User: The target is a gamma-butyrobetaine hydroxylase-like N-terminal domain-containing protein from Hyphomicrobiales: MSEIWPTELSVSPDRRTLSVTFTDGARFALPAERMRVLSPSAEVQGHGPGQKITVPGKRDVAIRAVQPTGNYAVRIAFDDGHDTGIFTWTYLRQLGEEGEALFAAYEAELAEKGLSRDPGSPGDFGFPLSPGSCR

The starting binder is a nanobody: QVQLAESGGGLVQPGGSLRLSCSASGGIDKFFWVGWYRQAPGKQRELVASILSLRRPFTNYADSVKGRFTISRDNVEKRVYLEMNNLKPEDTAVYYCNANSFSGEYWGQGTQVTVSS

Modelled complex:
Amino acid sequence: MSEIWPTELSVSPDRRTLSVTFTDGARFALPAERMRVLSPSAEVQGHGPGQKITVPGKRDVAIRAVQPTGNYAVRIAFDDGHDTGIFTWTYLRQLGEEGEALFAAYEAELAEKGLSRDPGSPGDFGFPLSPGSCR
Amino acid sequence: QVQLAESGGGLVQPGGSLRLSCSASGGIDKFFWVGWYRQAPGKQRELVASILSLRRPFTNYADSVKGRFTISRDNVEKRVYLEMNNLKPEDTAVYYCNANSFSGEYWGQGTQVTVSS
Repeated sequence: MSEIWPTELSVSPDRRTLSVTFTDGARFALPAERMRVLSPSAEVQGHGPGQKITVPGKRDVAIRAVQPTGNYAVRIAFDDGHDTGIFTWTYLRQLGEEGEALFAAYEAELAEKGLSRDPGSPGDFGFPLSPGSCR
Repeated sequence: QVQLAESGGGLVQPGGSLRLSCSASGGIDKFFWVGWYRQAPGKQRELVASILSLRRPFTNYADSVKGRFTISRDNVEKRVYLEMNNLKPEDTAVYYCNANSFSGEYWGQGTQVTVSS
């Protein structure tokens, strides 16, 4: 049976990278910023299509905690207070394989909205914002 | 079947110290994540300390215990420890070891810690 399954999970000393290795030998280094801005939490993804939040100001975010959820995922808490993201093994794999393209799309969305990855930029409130909000 | 065992609980005066130990049949070193939870009477179980990874440990603590509790892993003894210093009455609880492999989650039966004069 060809299940995707982690064999190793670790956090870097600077707390900015989660490394994951899978049963097929694939190994990914996932930046904390990438995981934070692409978090599967409803606070980022919303409750339906088109409700996704473009989260600014997370360039310097770090991992605060990693806690298993069942045998299929981890909850990752970030040092900005976001702790509602449940990252399944499947989603961690997707972030490893597609994460650069997904992050490039996120950067393009920031540019279109006049937002920035830098902390303290316009729109960095730590909470999801309504579409079209100036703040 | 994996069995977890806690030890090191007991009665201690405020300001005192205790060291809890967690072991697993077959070795605790096979688990990528180990956490210590506690549950006081009438309260929900809470995570107080965790350690991720075998080779480069990543630790985290509840705010209520930061600076007083230290989680560590001993690869020779194959145990995970919770060193508890400057104990306070509010630390009184049953303490549980929780260990996760990528294929299963396991709990110990708990050890009582009582901080009282």

Where do they meet?

Advisor: Mainly along target strands spanning Thr7 to Val11 and Arg64 to Pro68, with neighbouring loops and the helical Trp89. All three of the binder's variable loops, CDR1 to CDR3, take part, along with some framework. Every structure and outcome here is computed, with no experimental support. Numbering is sequential along each chain and follows no antibody scheme.

User: The first round is Leu52Ile+Gly104Asp in the binder. This variant and the starting design bind about equally: true or false?

Advisor: False; it is predicted to bind far worse. In CDR2, Leu52 rests against target Val66, and isoleucine adds target Leu9. Position 104 in CDR3 only grazes target Asn71 either way. The backbone hydrogen bond of binder Phe102 moves from target Trp5 to Trp89. These contacts do not explain so large a loss. The start remains the working design.

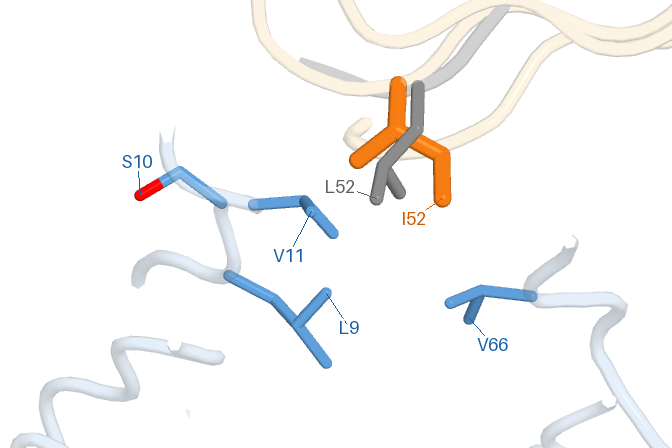
Leu52Ile near target Leu9 and Val66, with the old side chain gray, the new one orange and target residues blue. Throughout, dashed lines are the polar contacts of just the one model drawn; the text follows the consensus of the predictions, so the two can differ.

User: Does Phe58Pro+Asn100Leu make a better or a worse binder?

Advisor: A far worse one, by prediction. Phe58 in CDR2 lies across target Val11, Arg15 and Ile63 to Ala65, while Asn100 in CDR3 meets target Pro68. The variant cannot be placed reliably, so its contacts are unknown. Proline may remove a broad contact surface and distort the backbone.

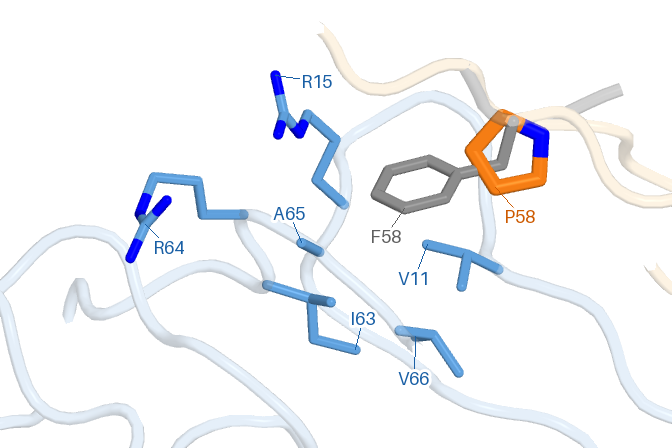
Phe58Pro laid onto the earlier design's pose, near target Val11, Arg15 and Ile63 to Val66.

User: Does Arg55Lys+Asn100Phe give better affinity than the working design has?

Advisor: Yes, predicted affinity is better. Arg55 in CDR2 forms a salt bridge with target Glu8 but sits near the like-charged target Arg27; lysine makes no lasting contact. Phe100 touches target Pro68 as asparagine does, and an aromatic face may suit the proline ring better. Relief of repulsion could also contribute. Both substitutions enter the working design.

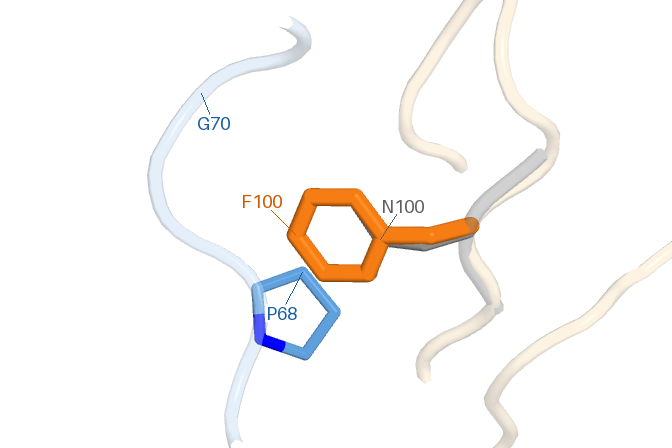
Asn100Phe beside target Pro68 and Gly70.

User: Summarise what Ser53Arg+Phe58Tyr does to binding.

Advisor: Predicted binding is greatly reduced. Ser53 in CDR2 touches target Ser10; arginine adds a hydrogen bond there and a salt bridge to target Glu8. Tyr58 hydrogen-bonds to the target backbone at Ile63 and Arg64 but gives up phenylalanine's packing against target Ile63, Ala65 and Val66. The new polar bonds may not repay the lost packing and the cost of shedding water.

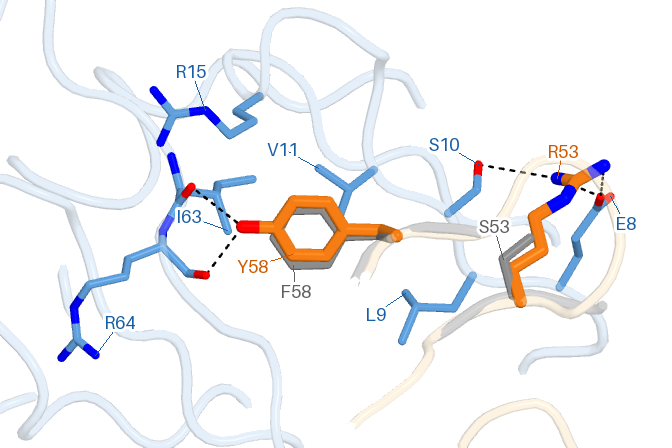
Ser53Arg+Phe58Tyr with target Glu8, Ser10, Ile63 and Arg64.

User: Should Leu52Met+Phe100Leu be avoided?

Advisor: Yes, modelled binding drops sharply. Met52 extends beyond target Val66 to Leu9, Ser10 and Val11. Leu100 still meets target Pro68, but binder Phe32 in CDR1 no longer does. Losing aromatic cover on that proline may matter, though either substitution could be responsible.

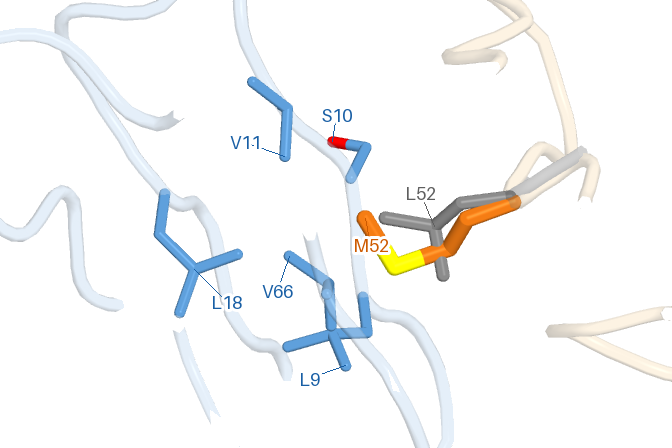
Leu52Met among target Leu9, Ser10, Val11 and Val66.

User: True or false: Phe58Arg+Phe100Gln would boost affinity.

Advisor: False; computed affinity falls a long way. Arg58 keeps target Val11, reaches Pro13 and hydrogen-bonds to the target backbone at Val11 and Ser12, but leaves target Arg15 and Ile63 to Val66. Gln100 stays on target Pro68. Polar side chains probably cover these largely nonpolar surfaces poorly.

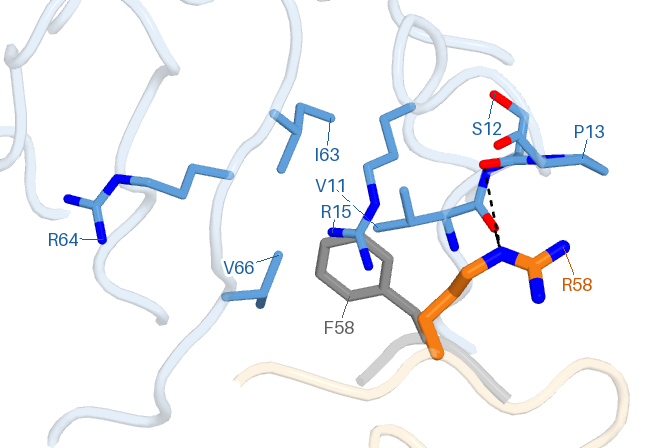
Phe58Arg with target Val11, Ser12, Pro13 and Arg15.

User: Claim: Phe58Met+Phe100Trp binds about as well as the working design. True or false?

Advisor: False; it is predicted to bind better. Met58 retains target Val11, Arg15, Ala65 and Val66 while releasing Ile63 and Arg64. Trp100 spreads from target Pro68 onto Thr69, Gly70 and Asn71. A flexible nonpolar chain and a broader ring plausibly fit well, though their contributions cannot be separated. Both are carried forward.

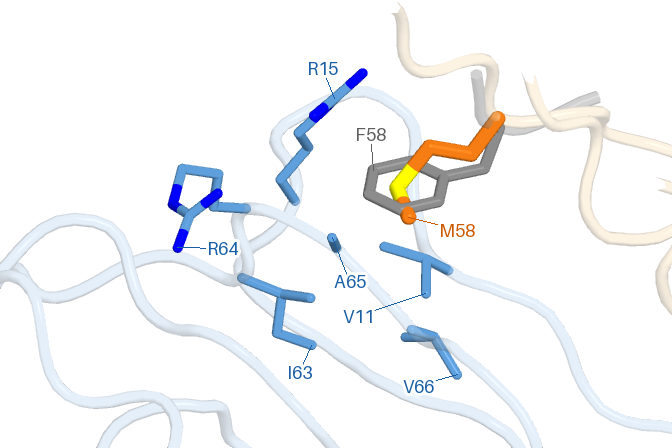
Phe58Met against target Val11, Arg15, Ala65 and Val66.

User: Is the binder better or worse with Leu52Phe+Met58Leu?

Advisor: Worse, in the prediction. Phe52 adds target Ser10 and Val11 to Leu9 and Val66. Leu58 gains target Arg64 but loses Val11 and Val66. In the binder's framework, Tyr37 and Asn60 lose their hydrogen bonds to target Gln67 and the Arg64 backbone, respectively. Both substitutions stay nonpolar, which suggests a problem of shape.

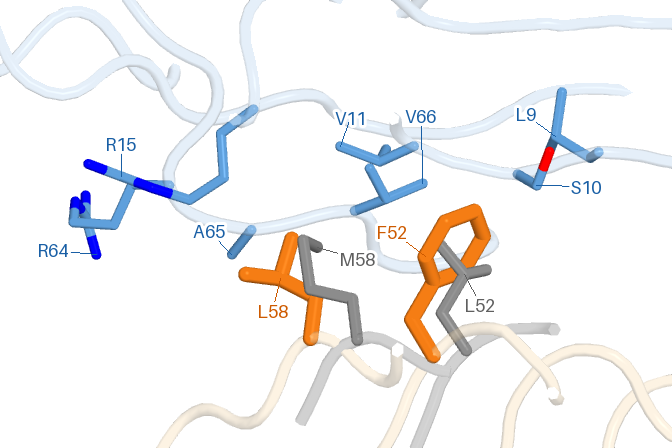
Leu52Phe+Met58Leu near target Leu9, Val11, Arg64 and Val66.

User: Does Phe102Asn+Glu105Thr improve affinity?

Advisor: No, expected affinity is far poorer. Phe102 in CDR3 nestles against target Pro6 to Leu9 and Trp89, with backbone hydrogen bonds to target Trp5 and Trp89. Asparagine keeps only target Thr7. Position 105, also in CDR3, merely brushes target Asn71 in both designs, so the missing ring is the likelier cause.

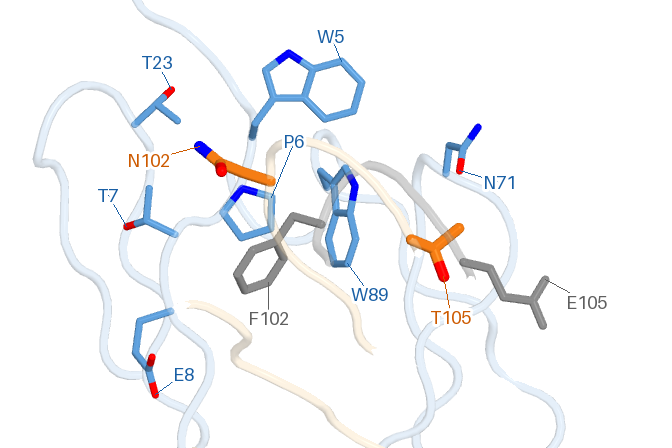
Phe102Asn+Glu105Thr with target Trp5 to Glu8, Asn71 and Trp89.

User: What is the binding consequence of Phe32Tyr+Ser53Asn?

Advisor: Enhanced binding is predicted. Tyr32 keeps target Pro68 and trades Val74 for Leu9 and Trp89. Where serine only touches target Ser10, Asn53 also lies against target Leu9 and hydrogen-bonds to its backbone and to target Glu8. A short amide seems well matched to this strand, although tyrosine may share the credit. Both join the working design.

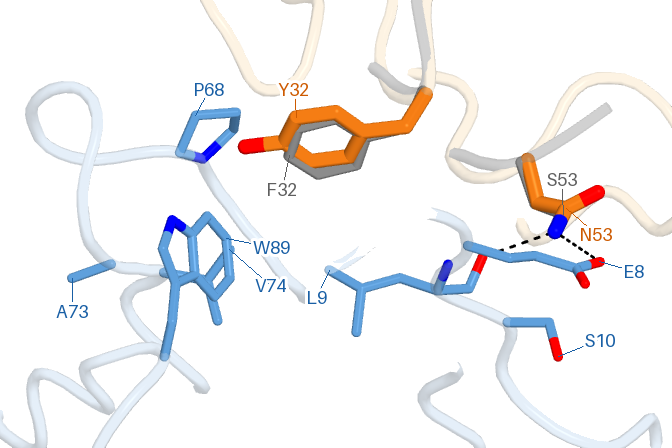
Phe32Tyr+Ser53Asn with target Glu8, Leu9, Pro68 and Trp89.

User: Is Thr59Val+Phe102Trp something to avoid?

Advisor: Not necessarily; it is predicted to be about neutral. Position 59 in CDR2 bonds to target Arg15 through its backbone, which valine can also do. Trp102 covers the same target patch as phenylalanine, without the hydrogen bond to target Trp5. The patch appears to accept either ring. The working design is unchanged.

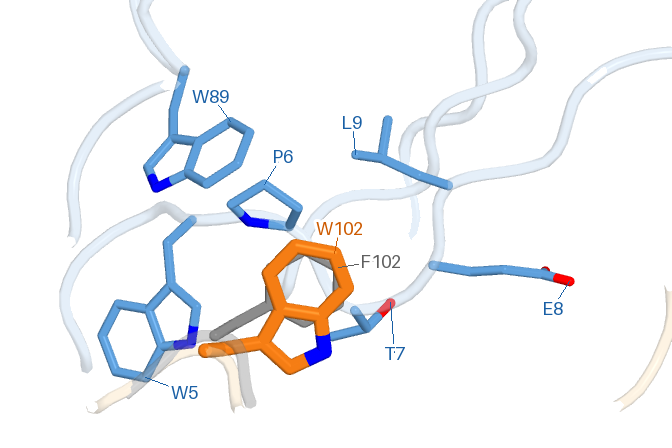
Phe102Trp beside target Trp5 to Leu9 and Trp89.

User: True or false: Thr59Gly+Phe102Ala would raise affinity.

Advisor: False; predicted affinity drops steeply. No dependable arrangement emerges, so the fate of the bond to target Arg15 is unknown. Alanine is presumably too small to replace the ring beside target Leu9 and Trp89, and glycine may loosen CDR2.

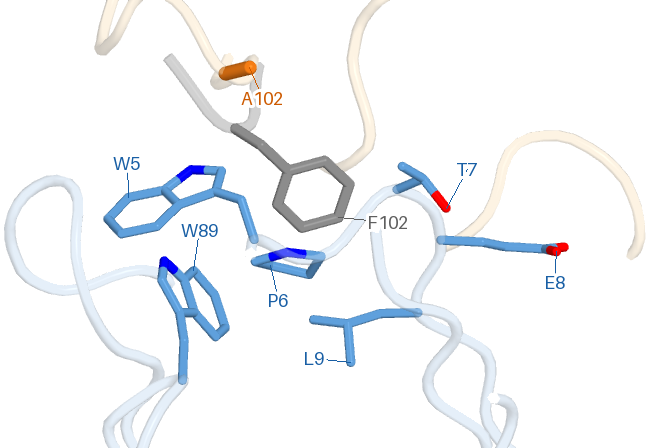
Phe102Ala laid onto the earlier design's pose, near target Trp5 to Leu9 and Trp89.

User: Claim: Asn53Leu+Trp100Phe matches the working design. True or false?

Advisor: False; modelled binding is much worse. Leucine cannot make asparagine's side-chain hydrogen bonds to target Glu8 and Leu9, and finds no stable contact. Phe100 keeps target Pro68 but loses Gly70 and Asn71. Binder Thr59 also loses its bond to target Arg15, so the damage may be spread over both loops.

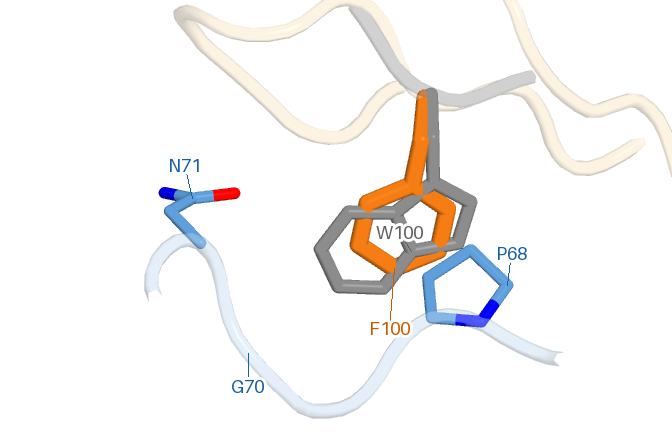
Trp100Phe with target Pro68, Gly70 and Asn71.

User: Would Tyr32His+Phe102Trp make the binder better or worse?

Advisor: Worse, as computed. His32 touches target Glu8 and bonds to the Leu9 backbone, giving up tyrosine's packing with target Leu9, Pro68 and Trp89. Trp102 keeps the packing of phenylalanine. Since tryptophan is tolerated in the round with Thr59Val, histidine is the more probable cause.

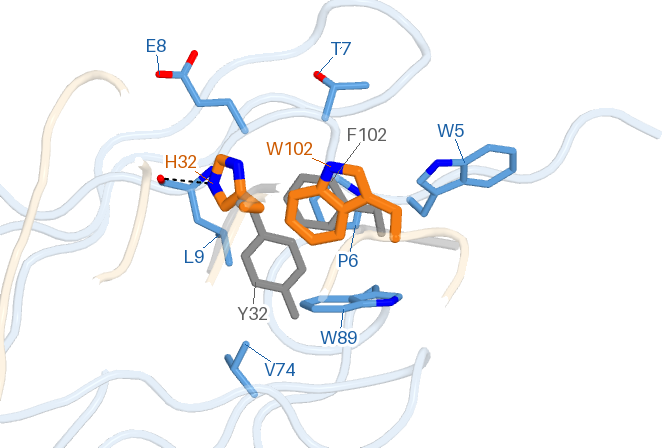
Tyr32His+Phe102Trp near target Glu8, Leu9 and Trp89.

User: Does Trp33Phe+Arg56Lys give better affinity?

Advisor: No, predicted affinity is about equal. In CDR1, Phe33 loses tryptophan's hydrogen bond to the target Val66 backbone, keeps target Pro68 and adds Gln67. In CDR2, Arg56 has no steady partner, whereas lysine touches target Ser10 and approaches the positive target Arg27. Gains and losses may cancel, and neither substitution is kept.

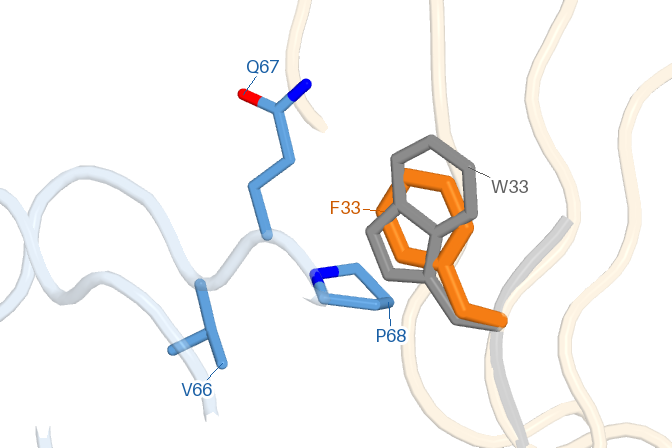
Trp33Phe along target Val66, Gln67 and Pro68.

User: Summarise the effect of Leu52Ala+Phe102Leu.

Advisor: Strongly reduced binding is predicted. Leu52 covers target Val11 and Val66, and Phe102 sits by target Pro6 to Leu9 and Trp89. The variant's placement is too uncertain to give contacts, but shrinking both side chains plausibly leaves those surfaces underfilled.

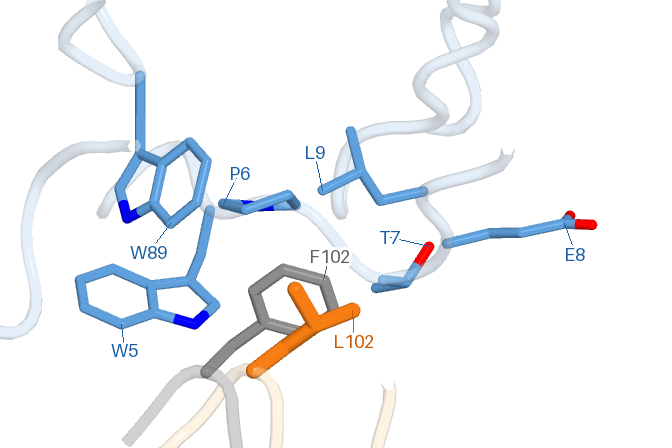
Phe102Leu with target Trp5 to Leu9 and Trp89.

User: Should Trp100Asn+Gly104Leu be avoided?

Advisor: Yes, expected binding drops. Asn100 holds target Pro68 but loses Gly70 and Asn71. Leu104, like glycine, scarcely reaches target Asn71. New backbone hydrogen bonds from binder Phe102 to target Trp89 and binder Ser103 to target Asn71 apparently do not compensate.

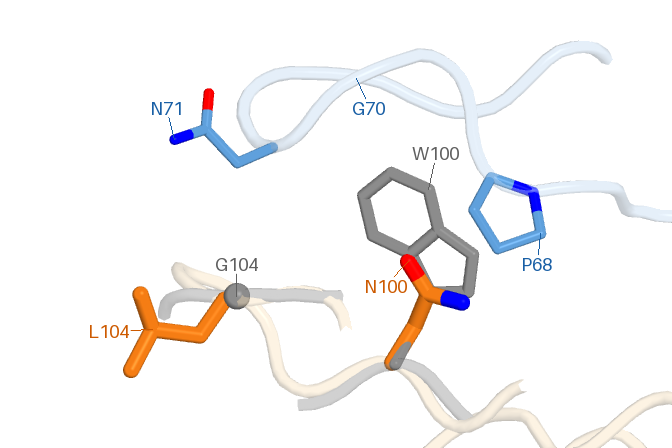
Trp100Asn+Gly104Leu near target Pro68, Gly70 and Asn71.

User: Which design is best overall?

Advisor: The working design, which differs from the start by Phe32Tyr+Ser53Asn+Arg55Lys+Phe58Met+Asn100Trp. It is predicted to bind far better, with a confidently modelled interface.

Its sequence is: QVQLAESGGGLVQPGGSLRLSCSASGGIDKFYWVGWYRQAPGKQRELVASILNLKRPMTNYADSVKGRFTISRDNVEKRVYLEMNNLKPEDTAVYYCNAWSFSGEYWGQGTQVTVSS

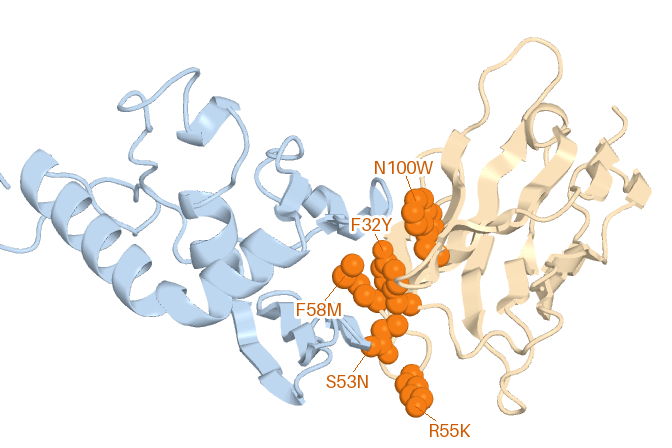
The final complex, with the target pale blue, the binder pale orange and side chains that differ from the start as orange spheres.

User: What does this target want from a binder?

Advisor: The predictions favor aromatic side chains around target Pro68 and Trp89. Binder Trp100 spans target Pro68, Gly70 and Asn71, and binder Tyr32 bridges target Leu9, Pro68 and Trp89. Phenylalanine or tryptophan serves at binder position 102, against target Pro6 to Leu9 and Trp89, and at position 33, beside target Pro68.

In CDR2, they favor nonpolar Leu52 and Met58 over target Val11 and Val66, with the short, polar Asn53 bonding to target Glu8 and the Leu9 backbone. Hydrogen bonds from binder Tyr37 to target Gln67 and from the binder's Thr59 backbone to target Arg15 complete the interface.

They disfavor removing the ring at binder position 100 or 102, reshaping Leu52, or placing histidine at 32, arginine or leucine at 53, or proline, tyrosine, arginine or leucine at 58. Because the substitutions come in pairs, each of these preferences is an inference. Extra hydrogen bonds or salt bridges do not improve predicted binding in the rounds where they displace the packing at 32, 58 or 100.